A glycine just past the end of a helix was the most distinctive residue of this site on a bacterial 2-hydroxymuconate tautomerase. With no side chain, it presented bare backbone to aromatic rings from both the heavy and light chains of an antibody Fv.

Target sequence: MPVIICECKVGIEASVKAELASEFTKAIREIILSPLDLISVVFHESTSENTYRSGEPTSETLLFCHIRDGRSDGAILSLAKKVSLIWSTSTGQPEDEVEVLVTQYPAKFVVRDGERLPEAPRV

Starting Fv: VH: QVQLVQSGAEVKKPGASVKVSCKAFGYTFTDYFIHWVRQAPGQGLEWVGWIMPGSGNTRYAQKFQGRVTMTRDTSISTAYMELSRLRSDDTAVYYCARQDPKKPIYLDSWGQGTMVTVSS VL: DIQMTQSPSSVSASVGDRVTIACQASQYINNKLNWYQQRPGKAPQLLIYKASTLQSGVPSRFSGSGSGTDFTLTINSLQPEDFATYYCQQNDFYPLTFGGGTKLEIK

The two are predicted to dock like this:
């Protein structure tokens, strides 16, 4: 962890997913100082009938950033803005169709290799 | 003022390649998509693809996949479209056009067009 | 690919007339439809985006309506400069696709 989960429309080429994963990973490392080996990116592609906004079908993308506690509000905002821009410039989907959410977790509630994670770097 | 200035008309034989340029003025070239759209004589508009100059990322209409290559040189704010294995039905005016990634997808500034004629 | 069908393919009208141009998408595209004007020998120019939002500098006699699959461009009180070809364009799915165009001719 961090983990970025992408709820998005079908039709993203594998090479674009690889680029998104690479660019998201760079942004997370640079902005919130996460170790590279803890960063995951997951794609959930669906058809437009599975996503609604204001009660109507939509092709909007929702990006969920799951991170550990301990980063400043400024760093979190910078990450969310960067993630939105990376998505748009890699896929061609405009930012007004992209929403980014950041959820924080106590490090002690995140387990990897059977062990809880250390506290996140402060930024 | 935002302006896109394209290279001049080209006459090519079937099987050849053409490379059209599009030089950008009056804005930050690396922040906006450049789309390519063509129009055969007396016909409608057909989307070819886009490039994002900041990253070099591209997307092509499937019809052109394998024949089109879009590139850019950020040092001179210029985008390029190369179309290979030309056929007579590739005869068209080729436009470049700009799109802001932060706004809905629309082409807000267009180049003047480049006529490409493919004939024996 | 989403097919965009425009009707009519051409229309003759006089200065001062009201003209309506229809555009139909082959599948649901929400409001993700643009209208472009192309004068002879010129590049297309954006008129309307998101089905009904006028681009800055476009006269208020132009209006767009519709959602889903059926869209309309209306020109109230035609002016001499409005005689051109009009294209709708969907931007919900790649490839971006255009309607076949509607040529608006004088008389």
């Amino acid at each position: 962890m961090p983990v970025i989960i992408c709820e998005c429309k079908v039709g993203i080429e594998a090479s674009v997913k690889a680029e998104l994963a690479s660019e998201f990973t760079k942004a997370i490392r640079e902005i919130i100082l996460s170790p590279l080996d803890l960063i995951s990116v997951v794609f959930h592609e669906s058809t437009s009938e599975n996503t609604y906004r204001s009660g109507e079908p939509t092709s909007e993308t929702l990006l969920f950033c799951h991170i550990r506690d301990g980063r400043s509000d400024g760093a979190i905002l910078s990450l969310a803005k960067k993630v939105s821009l990376i998505w748009s410039t890699s896929t061609g989907q405009p930012e007004d169709e992209v929403e980014v959410l950041v959820t924080q977790y106590p490090a002690k509630f995140v387990v990897r290799d059977g062990e809880r994670l250390p506290e996140a770097p402060r930024v | 003022q935002v302006q896109l200035v394209q290279s001049g008309a080209e006459v090519k034989k079937p099987g050849a390649s053409v490379k059209v340029s599009c030089k950008a003025f009056g804005y930050t070239f690396t922040d906006y998509f450049i789309h390519w759209v063509r129009q055969a004589p007396g016909q409608g508009l057909e989307w070819v693809g886009w490039i994002m100059p900041g990253s070099g990322n591209t997307r092509y209409a499937q019809k052109f996949q394998g024949r089109v290559t879009m590139t850019r040189d950020t040092s001179i704010s210029t985008a390029y479209m190369e179309l290979s294995r030309l056929r007579s039905d590739d005869t068209a005016v080729y436009y470049c056009a700009r799109q802001d990634p932060k706004k809905p997808i629309y082409l807000d500034s267009w180049g003047q067009g480049t006529m490409v004629t493919v004939s024996s | 690919d989403i097919q965009m069908t425009q009707s009519p393919s051409s229309v003759s009208a006089s200065v001062g007339d009201r003209v309506t141009i229809a555009c139909q998408a082959s599948q649901y595209i929400n409001n993700k439809l643009n209208w472009y004007q192309q004068r002879p020998g010129k590049a297309p120019q954006l008129l309307i985006y998101k089905a009904s939002t006028l681009q800055s500098g476009v006269p208020s006699r132009f209006s767009g309506s519709g959602s889903g699959t059926d869209f309309t461009l209306t020109i109230n009180s035609l002016q001499p400069e409005d005689f051109a070809t009009y294209y709708c364009q969907q931007n919900d799915f790649y490839p971006l696709t255009f309607g076949g165009g509607t040529k608006l001719e004088i008389k």

All structures and changes in binding described here were predicted, not measured. Numbering runs sequentially along each chain.

The glycine, target G92, lay against heavy F33, heavy W50 and light Y94. Heavy CDR-H3 followed target P94, E95 and D96, while the light chain reached target K9, P57, S59 and E97.

## Step 1: heavy N57->Q

Replacing heavy N57 with glutamine in CDR-H2 was predicted to weaken binding greatly. The asparagine had hydrogen bonded to target E19 and the backbone of target T89. An extra methylene may have pushed the amide out of register, although the variant gave no reliable structure to check.

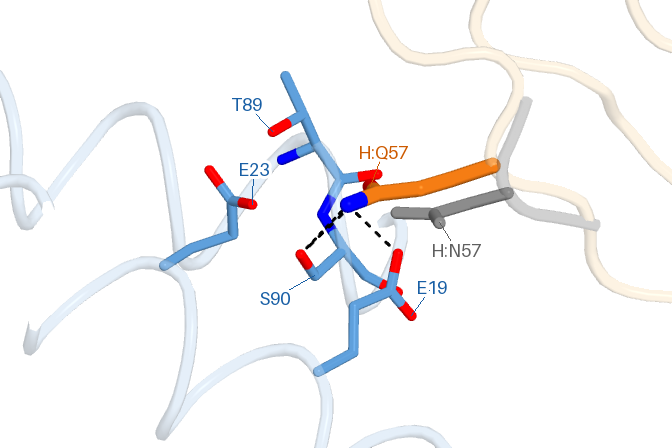
Heavy N57->Q beside target E19, E23, T89 and S90, with the old side chain gray, the new one orange and target residues blue. Dashes in these pictures mark polar contacts in a single prediction; the text counts only contacts that most of the models share.

## Step 2: heavy P104->K

In CDR-H3, heavy P104->K was also predicted to weaken binding sharply. Proline had rested against target D96, and the lysine variant could not be placed with confidence. Lysine might seem a natural partner for aspartate, but the ring's shape or stiffness perhaps mattered more.

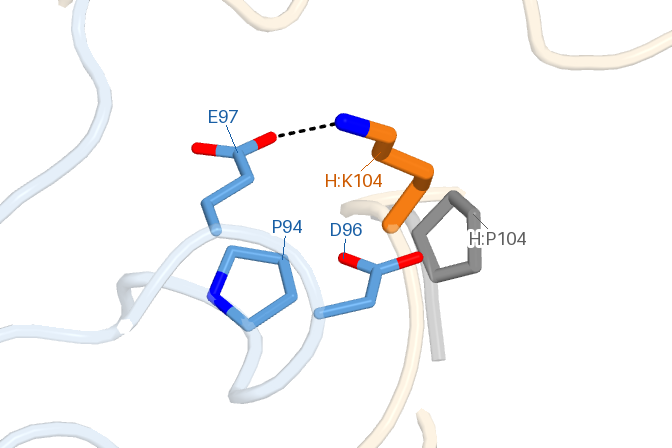
Heavy P104->K with target P94, D96 and E97.

## Step 3: light N30->E

The CDR-L1 replacement light N30->E was predicted to strengthen binding and gave a new running best. Asparagine had hydrogen bonded to the backbone of target P57. Glutamate lay against target P57 and T58 and hydrogen bonded to T58 and the S59 backbone, suggesting that a longer acceptor suited this loop. Elsewhere, heavy K102 gained a salt bridge to target E95.

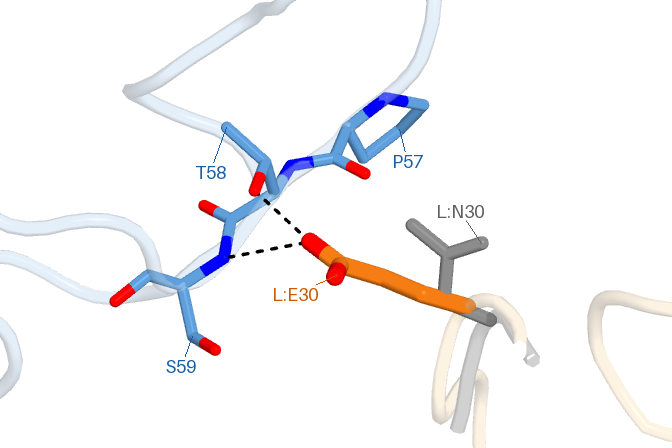
Light N30->E with target P57, T58 and S59.

## Step 4: heavy F33->N

Binding was predicted to weaken severely with heavy F33->N in CDR-H1. The phenyl ring had covered target T89 and G92. No dependable bound arrangement emerged for the variant, plausibly because a small polar amide could not supply that broad surface.

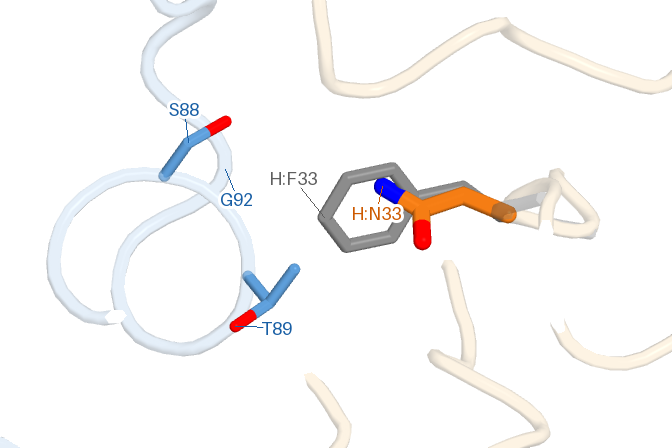
Heavy F33->N, laid onto the earlier design's pose, with target S88, T89 and G92.

## Step 5: heavy R59->H

Heavy R59->H in CDR-H2 left predicted binding about the same and was not kept. Arginine had hydrogen bonded to the backbones of target G11 and T91, whereas histidine only grazed T91. Those bonds apparently added little, perhaps because water could serve as well.

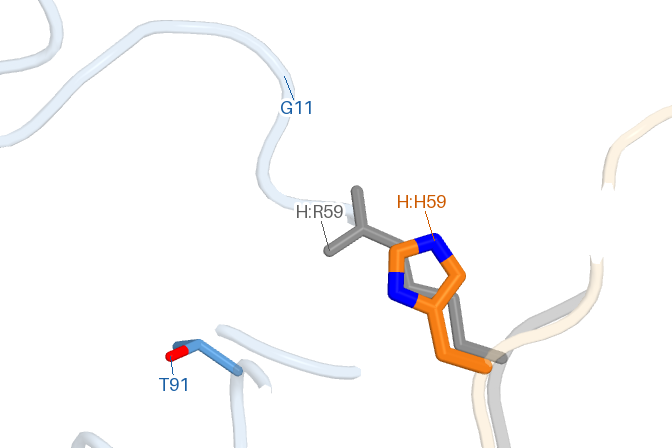
Heavy R59->H with target G11 and T91.

## Step 6: heavy F33->Y and light K32->Y

Together, heavy F33->Y and light K32->Y in CDR-L1 were predicted to weaken binding greatly. The lysine had made a salt bridge to target E97 and a hydrogen bond to target S59, despite the like charge of target K9 nearby. Tyrosine removed the lysine's charge, while the heavy replacement added a hydroxyl to the ring that had covered target T89 and G92. The resulting structure was uncertain, and either change could have been responsible.

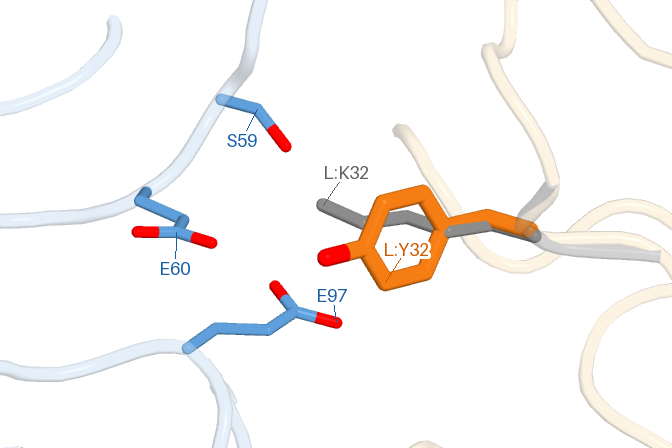
Light K32->Y, laid onto the earlier design's pose, with target S59, E60 and E97.

## Step 7: heavy P101->D and light F93->D

Pairing heavy P101->D in CDR-H3 with light F93->D in CDR-L3 was predicted to weaken binding by a wide margin. The proline's backbone had hydrogen bonded to target S88 and E95, and the phenylalanine had leaned on target K9. The variant had no trustworthy placement. Two new carboxylates may have been costly at an already acidic site, but their effects could not be separated.

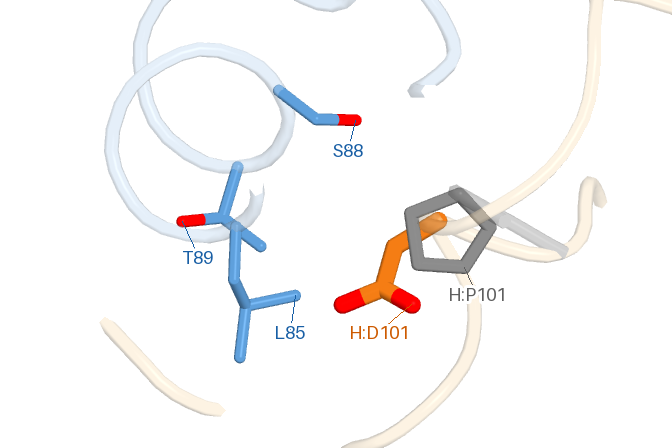
Heavy P101->D, laid onto the earlier design's pose, with target L85, S88 and T89.

## Step 8: heavy P104->G and light E30->I

Heavy P104->G with light E30->I was predicted to weaken binding. Glycine scarcely reached target P94 and D96, and isoleucine stayed against target P57 and T58 without glutamate's hydrogen bonds. Heavy R59 and light Y94 also lost their bonds to the target backbone, although heavy K102 gained one. The cost could not be assigned to either replacement alone.

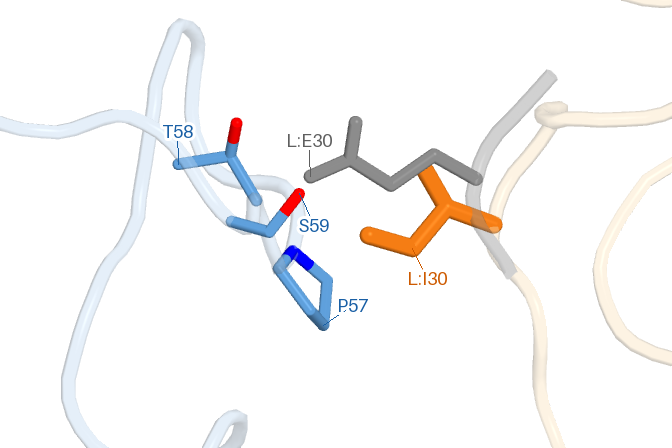
Light E30->I with target P57, T58 and S59.

## Step 9: heavy S55->N

Heavy S55->N in CDR-H2 was predicted to strengthen binding greatly, and it joined light E30 in the running best. Serine had made no lasting contact, but the longer asparagine hydrogen bonded to the backbone of target T89. Heavy N57 gained a bond to target S90, while heavy K102 lost its salt bridge. The benefit probably came from fuller hydrogen bonding at the helix end, where carbonyls often lack partners.

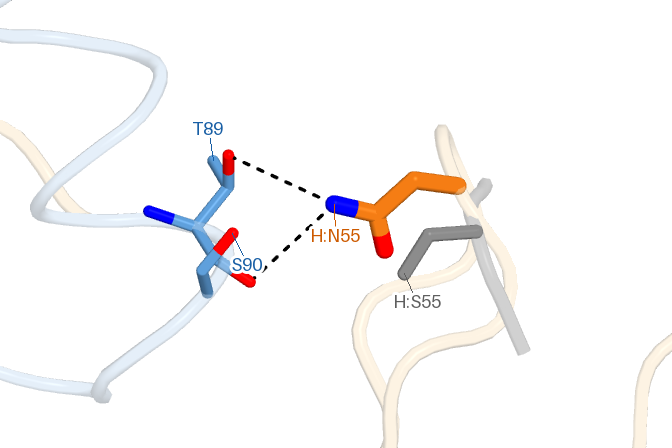
Heavy S55->N with target T89 and S90.

## Step 10: light E30->I

Made alone, light E30->I was predicted to weaken binding. Isoleucine still touched target T58 but gave up the hydrogen bonds to T58 and S59. Glutamate's advantage over both isoleucine and asparagine thus seemed to lie in combining polarity with reach.

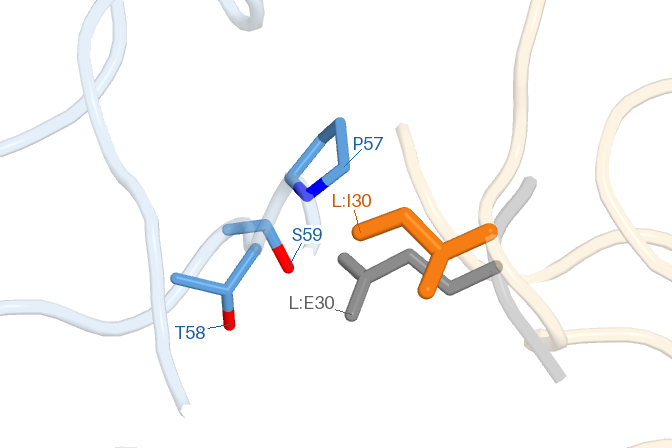
Light E30->I beside target P57, T58 and S59.

## Step 11: heavy P101->V and heavy I105->L

Two CDR-H3 replacements, heavy P101->V and I105->L, were predicted to strengthen binding, and both were carried forward. Valine lost the bond to target S88, kept the backbone bond to target E95, and settled against T89 and E95. Leucine met target P94 as isoleucine had. Heavy N57 exchanged target S90 for E19, and light Y28 gained a bond to the target P57 backbone. Closer packing may explain the gain, though neither replacement was tested alone.

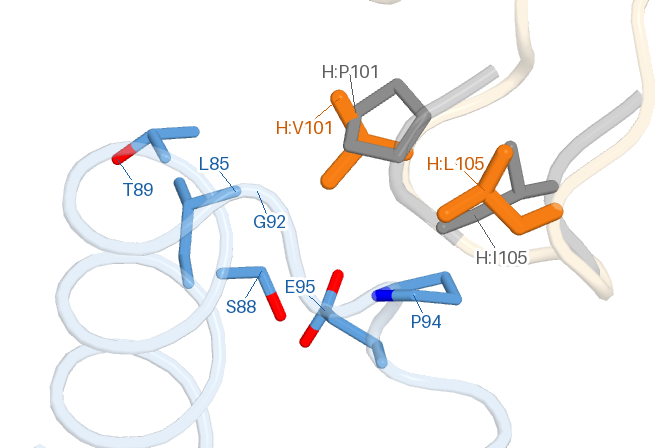
Heavy P101->V and I105->L with target L85, S88, T89, G92, P94 and E95.

## Step 12: heavy W50->Y

Predicted binding hardly changed with heavy W50->Y in CDR-H2, so tryptophan stayed. The indole had covered target T91 and G92, whereas tyrosine touched G92 and hydrogen bonded to its backbone. That bond may have offset the contacts with target T89 that heavy F33 and N55 lost.

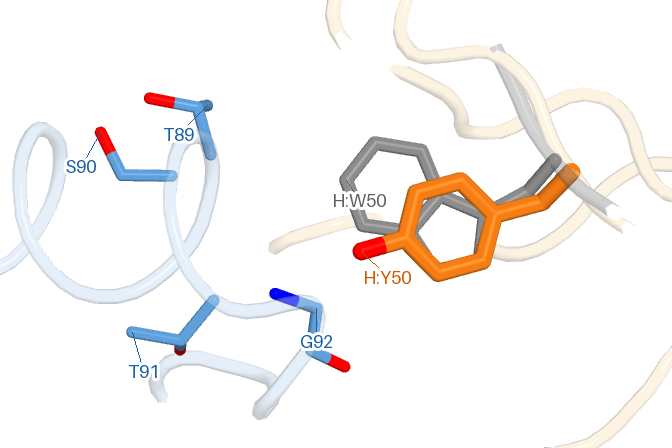
Heavy W50->Y with target T89, S90, T91 and G92.

## Step 13: light Y94->H

Light Y94->H in CDR-L3 was predicted to leave binding much as it was, and the running best stood. Tyrosine had lain against target G92 and bonded to its backbone, while histidine merely brushed target T91. The contacts did not explain why this loss was tolerated.

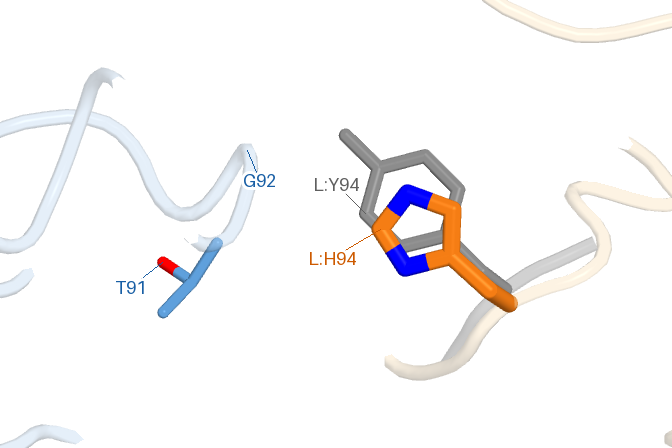
Light Y94->H with target T91 and G92.

## Step 14: heavy V101->L and heavy P104->G

Combining heavy V101->L with heavy P104->G was predicted to weaken binding. Leucine spread over target L85, S88 and T89, but glycine gave up most of proline's contact with target D96, and light Y94 lost its hold on target G92. A looser CDR-H3 would fit the other results at heavy position 104, although leucine could have contributed.

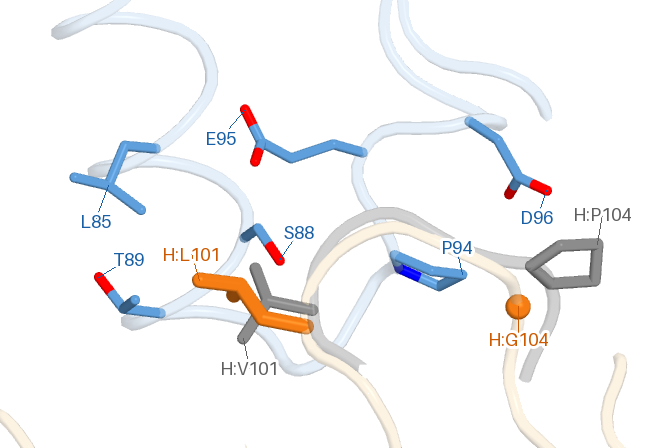
Heavy V101->L and P104->G with target L85, S88, T89, P94, E95 and D96.

## The best design and what the predictions favored

The best design came from step 11. It carried light N30->E and heavy S55->N, P101->V and I105->L, and was predicted to bind far more strongly than the start, with a confidently modelled interface.

Final Fv: VH: QVQLVQSGAEVKKPGASVKVSCKAFGYTFTDYFIHWVRQAPGQGLEWVGWIMPGNGNTRYAQKFQGRVTMTRDTSISTAYMELSRLRSDDTAVYYCARQDVKKPLYLDSWGQGTMVTVSS VL: DIQMTQSPSSVSASVGDRVTIACQASQYIENKLNWYQQRPGKAPQLLIYKASTLQSGVPSRFSGSGSGTDFTLTINSLQPEDFATYYCQQNDFYPLTFGGGTKLEIK

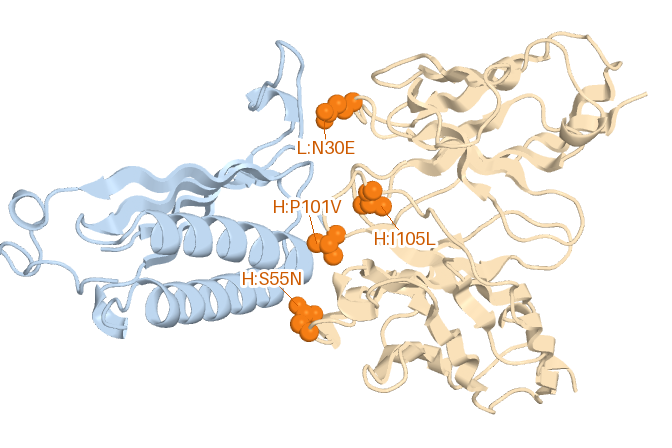
The final complex, with the target pale blue, the binder pale orange and side chains that differ from the start as orange spheres.

Around target T89 and G92, the predictions favored a phenyl ring at heavy 33 and short hydrogen-bonding amides at heavy 55 and 57. In CDR-H3 they favored proline at heavy 104 and the aliphatic pair of heavy V101 and L105. Target T58 and S59 were best served by glutamate at light 30, with light K32 retained opposite target E97. Heavy 50 tolerated tyrosine, and heavy 59 and light 94 each tolerated histidine.

The predictions argued against lengthening heavy 57, making heavy 33 small and polar, putting lysine at heavy 104, or making light 30 hydrophobic. Glycine at heavy 104, tyrosines at heavy 33 and light 32, and aspartates at heavy 101 and light 93 were also disfavored, though they were tested only in paired replacements.